Designing a nanobody against a DUF6970 domain-containing protein

The target was a bacterial DUF6970 domain-containing protein, possibly a single domain of it: MYRLGILVFFLLLAGCSSGTQSENPKWVDRMIHQFESEPVGNPPQSIWRYEYQGQIVYYVPPQCCDQFSSLYDAGGDVICAPDGGLTGSGDGRCKDFISQRTAETLIWEDPGTR

The starting nanobody, numbered sequentially rather than by an antibody scheme, was: QVQLQESGGGLVQPGGSLRLSCAASGSISDAYSVGWYRQAPGKQREPVAISVGESHTEYAEPVKGRFTISRDNAQNKVYLQMNSLKPEDTAVYYCWLQLPGTPVPSWGQGTQVTVSS

Predicted starting complex, target first:
Amino acid sequence: MYRLGILVFFLLLAGCSSGTQSENPKWVDRMIHQFESEPVGNPPQSIWRYEYQGQIVYYVPPQCCDQFSSLYDAGGDVICAPDGGLTGSGDGRCKDFISQRTAETLIWEDPGTR
Amino acid sequence: QVQLQESGGGLVQPGGSLRLSCAASGSISDAYSVGWYRQAPGKQREPVAISVGESHTEYAEPVKGRFTISRDNAQNKVYLQMNSLKPEDTAVYYCWLQLPGTPVPSWGQGTQVTVSS
């Protein structure tokens, strides 16, 4: 008499991407190190990742006062200034960034203690 | 790390003109944005003129129509033409530059502009 042992192995680790997809591009890590080597910004600096127009982009909010924000592509090239500047409206090249961005992720925030 | 050095400041009478120059220590042909800020005695540093991308310029309201920012990427220079100068334009003027791939702007050391009779 044979016994059929059906071993249902294994919960599929579906989408457990925390270890391999969470690494920043090297240029982002360099930017973090640069910020950490400077006085705390006003407001404290931060770096955010979004999806925008089918691309991964990185956003650095504007500093006080009247400085431009920066929106970078995944390669570290500047796409536009979505906001900031003298009017707060950025450089006009990506006016729809705020309304169209998705998948908001905080990459790094200056803790402000130094 | 791009270093910036301003020049062209000085003493000028009201209604006069000056042209400030900012020399960058490396190529700025890929520079995303450049600007001029100023700081009067006892005041916070304030924007004067900002240029971003190839053709976008913005001016602080007190200087509109009198000041013109420009750049010469072949010479790695940024300029501020200042016309119709007033005593309230007296300040140290700073060049400012943000290049692609750098997260933080570079600042120059400043050049003094004094408008006085």

The structures and binding effects described here may be plausible, but all were computed rather than measured.

The first variant was P100->R in the binder's CDR3, where the proline only grazed target V78. The change was predicted to diminish binding. The variant could not be placed reliably on the target, so no contacts explained the result.

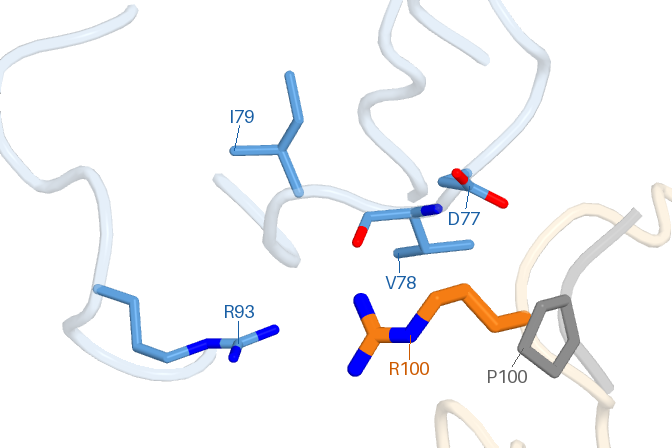
P100->R laid onto the parent's pose near target D77, V78, I79 and R93, with the old side chain gray, the new one orange and target residues blue. Dashes in these pictures mark polar contacts in a single prediction; the text follows the consensus of the predictions, so the two can differ.

H56->R replaced a CDR2 histidine that rested against target F68 and D91. This too was expected to hurt. Again the binding orientation was uncertain, and the starting design remained the parent.

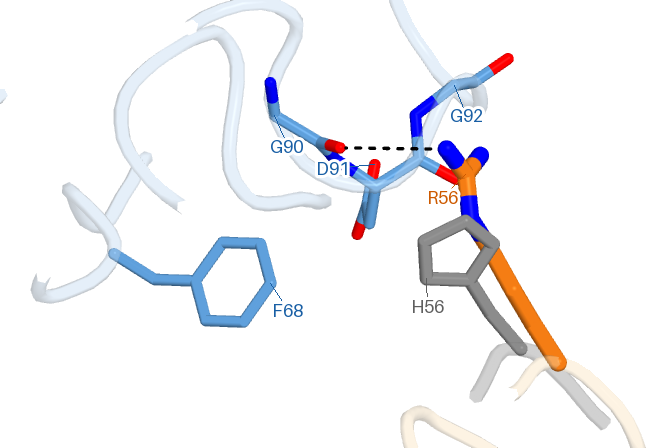
H56->R beside target F68, G90, D91 and G92.

The next variant combined S33->G + H56->R + T102->S, one change in each CDR. Of the old residues, only H56 had touched the target steadily, at F68 and D91. Together the changes were predicted to boost binding, and the variant became the parent. R56 hydrogen-bonded to the backbone of target G90, while G33 and S102 brushed target F68 and Y72, respectively. Binder Y32 gave up hydrogen bonds to target A81 and D91 and settled against F68 and S70, and binder E58 gained a hydrogen bond to target T87. Glycine may have let the neighboring tyrosine reseat, but no single change could be credited.

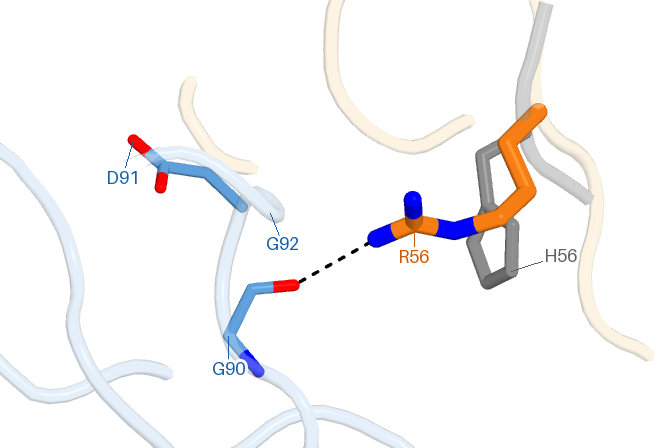
H56->R with target G90, D91 and G92, the old binder laid onto the new pose.

R56->H + P100->R + S102->N altered the arginine bonded to target G90, the proline lying against target V78 and the serine near target Y72. The combination was expected to hurt. The binder shifted: H56 met target D91, N102 found no steady partner, and R100 made a backbone hydrogen bond with target V78 while bringing its charge close to target R93. Binder Y32 also left target F68 and S70. Undoing that seating may have mattered, although the changes could not be separated.

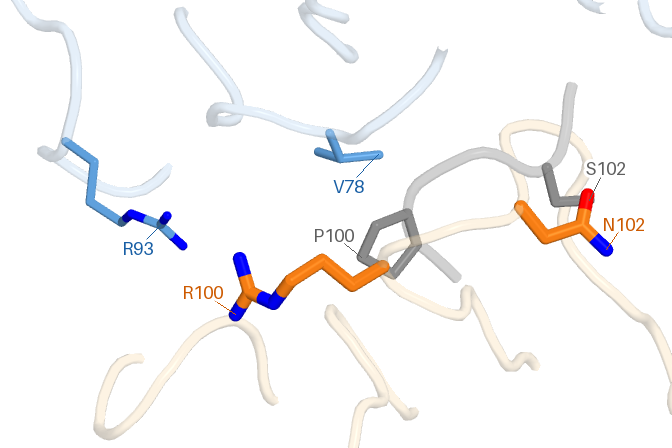
P100->R + S102->N with target V78 and R93, the old binder laid onto the new pose.

P103->Q exchanged a CDR3 proline that lay against F35 on a target helix. A large boost in binding was predicted, and the change was kept. Glutamine still touched F35, and new hydrogen bonds joined the backbone of binder G101 to target Y72, and binder E58 to the backbone of target T87. Some contacts with target C65, C80 and D66 were lost. Releasing the proline's constraint on the backbone perhaps let CDR3 settle closer to Y72.

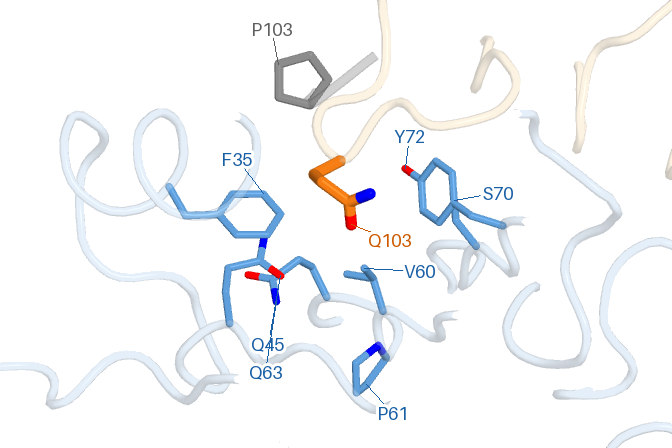
P103->Q among target F35, Q45, V60, S70 and Y72, the old binder laid onto the new pose.

V104->L enlarged a CDR3 residue that had no stable contact in the parent. This was predicted to diminish binding sharply. Leucine reached target E38, but binder Y32 lost its contact with target D91, and binder E58 its bond to the target T87 backbone. A greasy side chain has little to gain beside a carboxylate, and the extra bulk may have disturbed better interactions elsewhere.

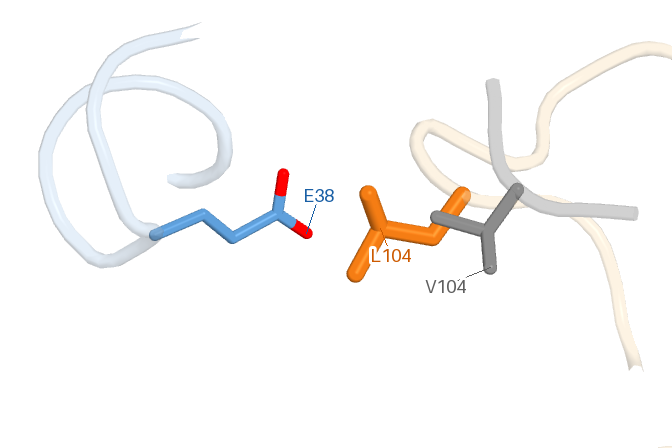
V104->L next to target E38.

G33->H put a ring where the CDR1 glycine had lightly touched target F68. It was expected to hurt a great deal. Histidine contacted target F68 and D91 and hydrogen-bonded to the latter, but the binder moved, and its Y32 came away from target F68 and S70. The new side chain probably crowded the tyrosine out, a cost its own contacts did not repay.

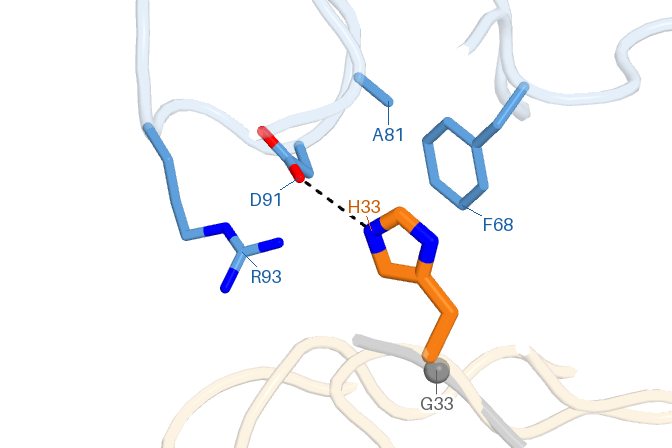
G33->H with target F68, A81, D91 and R93, the old binder laid onto the new pose.

P100->R was then tried alone on the current parent, whose proline sat against target V78. Here it was expected to help, and it was carried forward. Arginine kept the V78 contact, hydrogen-bonded to that residue's backbone and formed a salt bridge with target D91, despite the nearby positive charge of target R93. Binder Y37, P47 and I50 regained contacts with target C65, D66 and F68, respectively. Since the same change had fared poorly earlier, its value apparently depended on the surrounding loops.

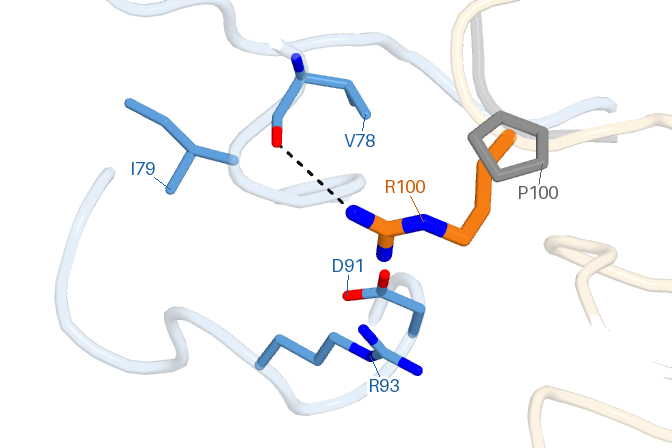
P100->R with target V78, I79, D91 and R93.

G101->N added a side chain to the CDR3 glycine whose backbone hydrogen-bonded to target Y72. Predicted binding diminished. Asparagine merely skimmed target V78, and the bond to Y72 was gone. Glycine can adopt backbone angles that most residues resist, and the loop may have needed that freedom.

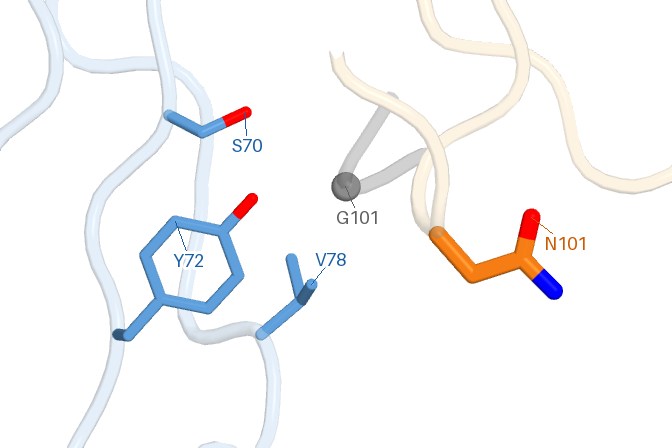
G101->N near target S70, Y72 and V78.

In P105->V, the CDR3 proline being replaced leaned on target Q67. Binding was predicted to stay about the same, and the parent was retained. Valine made the same contact, and binder Q103 picked up target Q45, while binder P47 and I50 lost contacts with target D66, F68 and G85. Either small nonpolar side chain seemed adequate beside Q67.

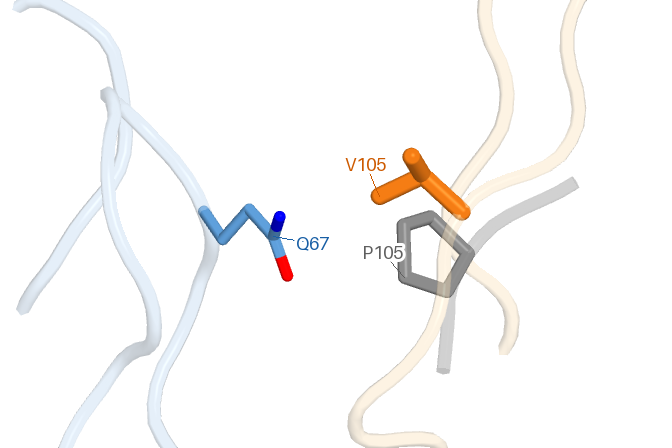
P105->V against target Q67.

Q103->P restored the original proline, removing a glutamine that by now touched target F35 and V60 and hydrogen-bonded to target S70 and Y72. The reversal was predicted to boost binding and gave the new parent. Proline kept only the F35 contact, while binder R100 lost its bond to the target V78 backbone and lay against target R93. These contacts did not explain the gain. Possibly, with R100 in place, stiffening the loop now favored a useful shape.

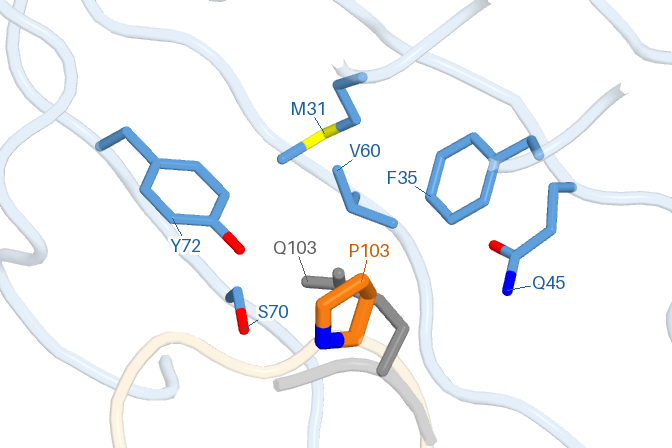
Q103->P among target M31, F35, Q45, V60, S70 and Y72.

Y32->M replaced the CDR1 tyrosine nestled among target F68, S70, V78, C80, A81 and D91, with a hydrogen bond to S70. The substitution was expected to hurt. Methionine retained only F68, A81 and D91, and binder R100 no longer rested on target R93. A flexible chain without a hydroxyl presumably could not fill the site as the ring had.

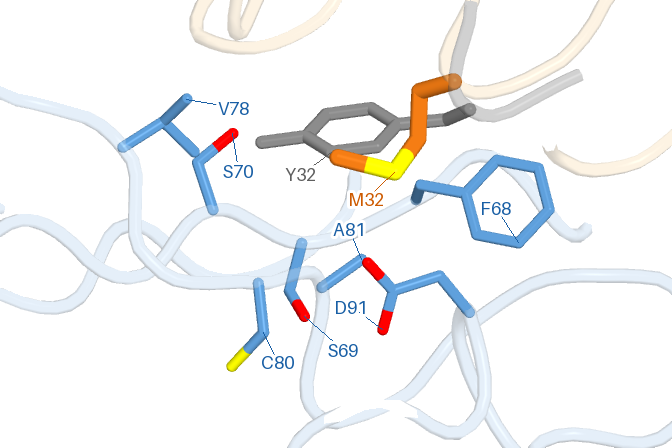
Y32->M surrounded by target F68, S70, V78, C80, A81 and D91.

G33->W + E58->Q + R100->L touched all three CDRs. In the parent, G33 grazed target F68, E58 contacted and hydrogen-bonded to target L86 and T87, and R100 bonded to the backbone of target I79 while lying along R93. Binding was predicted to diminish greatly. No dependable complex emerged, so the cause stayed open, though tryptophan at binder position 33 may have crowded the site as histidine seemed to.

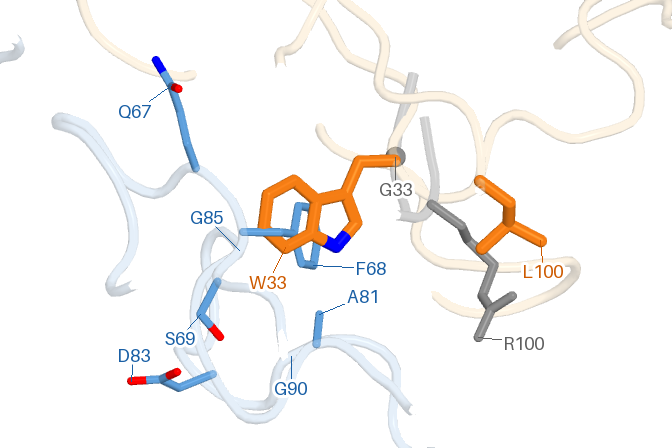
G33->W + R100->L laid onto the parent's pose, with target Q67, F68, A81, D83 and G90.

V52->R + R100->K + P103->K changed the CDR2 valine on target F68, the arginine at target I79 and R93, and the proline on target F35. This set was expected to hurt badly. Its placement was too uncertain to read contacts from. Long, charged side chains may have been poor substitutes for compact nonpolar ones at those rings, but no change was isolated.

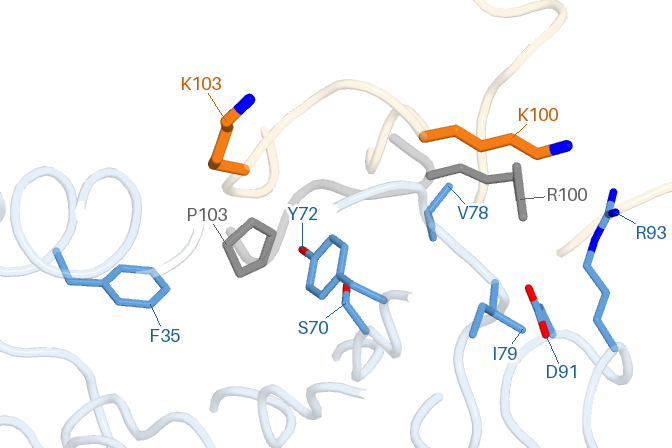
R100->K + P103->K laid onto the parent's pose, with target F35, Y72, I79, D91 and R93.

I50->V trimmed a CDR2 isoleucine that pressed on target F68. The expected effect on binding was negligible, and isoleucine stayed. Valine made only glancing contact with target F68 and L86, suggesting that a snug fit here contributed little.

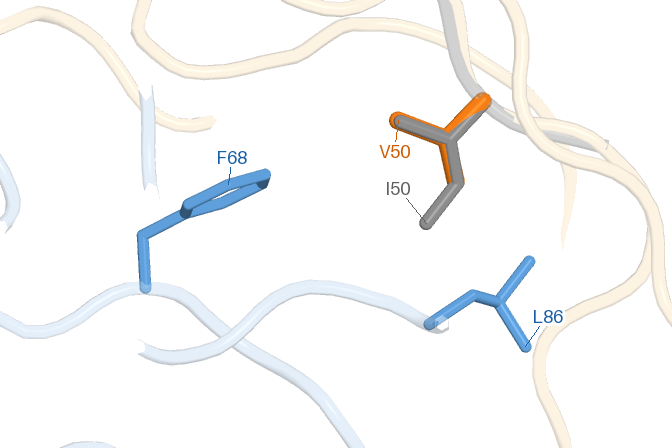
I50->V beside target F68 and L86.

Y32->N + R56->Q + R100->I removed the tyrosine from its site around target F68 and S70, along with the arginines bonded to the backbones of target G90 and I79. The changes were predicted to diminish binding severely. N32 touched only target F68, Q56 had no lasting contact, and I100 lay against target V78. Losing the ring and the backbone bonds probably added up, in unknown proportions.

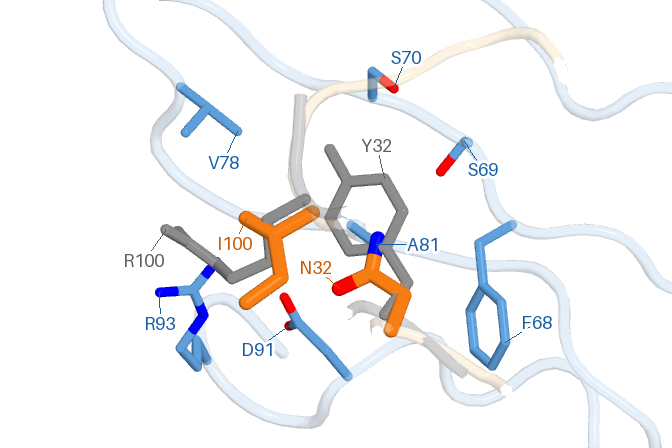
Y32->N + R100->I with target F68, S70, V78, A81, D91 and R93.

The best design overall was the parent obtained with Q103->P, which differed from the start by S33->G + H56->R + P100->R + T102->S. Its interface was modelled with confidence, and it was predicted to bind far better than the starting nanobody. Its sequence was: QVQLQESGGGLVQPGGSLRLSCAASGSISDAYGVGWYRQAPGKQREPVAISVGESRTEYAEPVKGRFTISRDNAQNKVYLQMNSLKPEDTAVYYCWLQLRGSPVPSWGQGTQVTVSS

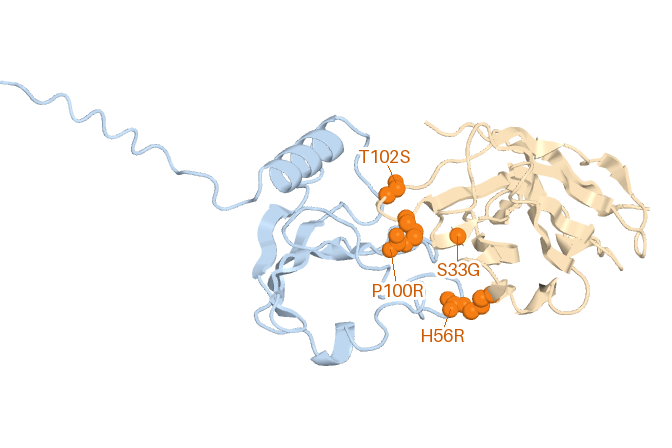
The whole final complex, with the target pale blue, the binder pale orange and side chains that differ from the start as orange spheres.

The predictions favored a binder that gathered aromatic and nonpolar side chains around target F68 and hydrogen-bonded to the exposed backbone of nearby loops. Binder Y32 was central, with a ring to fill its site and a bond to target S70, and it did best beside a glycine at 33. Binder I50, V52, W96 and Q98 completed the cover of F68. Around this core, binder R56, E58 and R100 bonded to the target backbone at G90, L86 and I79, while framework Y37, Q44 and P47 met the target around C65 and D66. In CDR3, the models preferred glycine at 101 for its bond to target Y72 and, once R100 was present, proline at 103 against target F35. Valine was tolerated at binder positions 50 and 105.

The predictions argued against bulk at binder position 33, leucine at 104, asparagine at 101 and loss of the ring at 32, and less clearly against positive charges at 52 and 103. The arginines at 56 and 100 were favored only in context: each was expected to hurt when placed alone in the starting nanobody, yet both belonged to the design with the best predicted binding.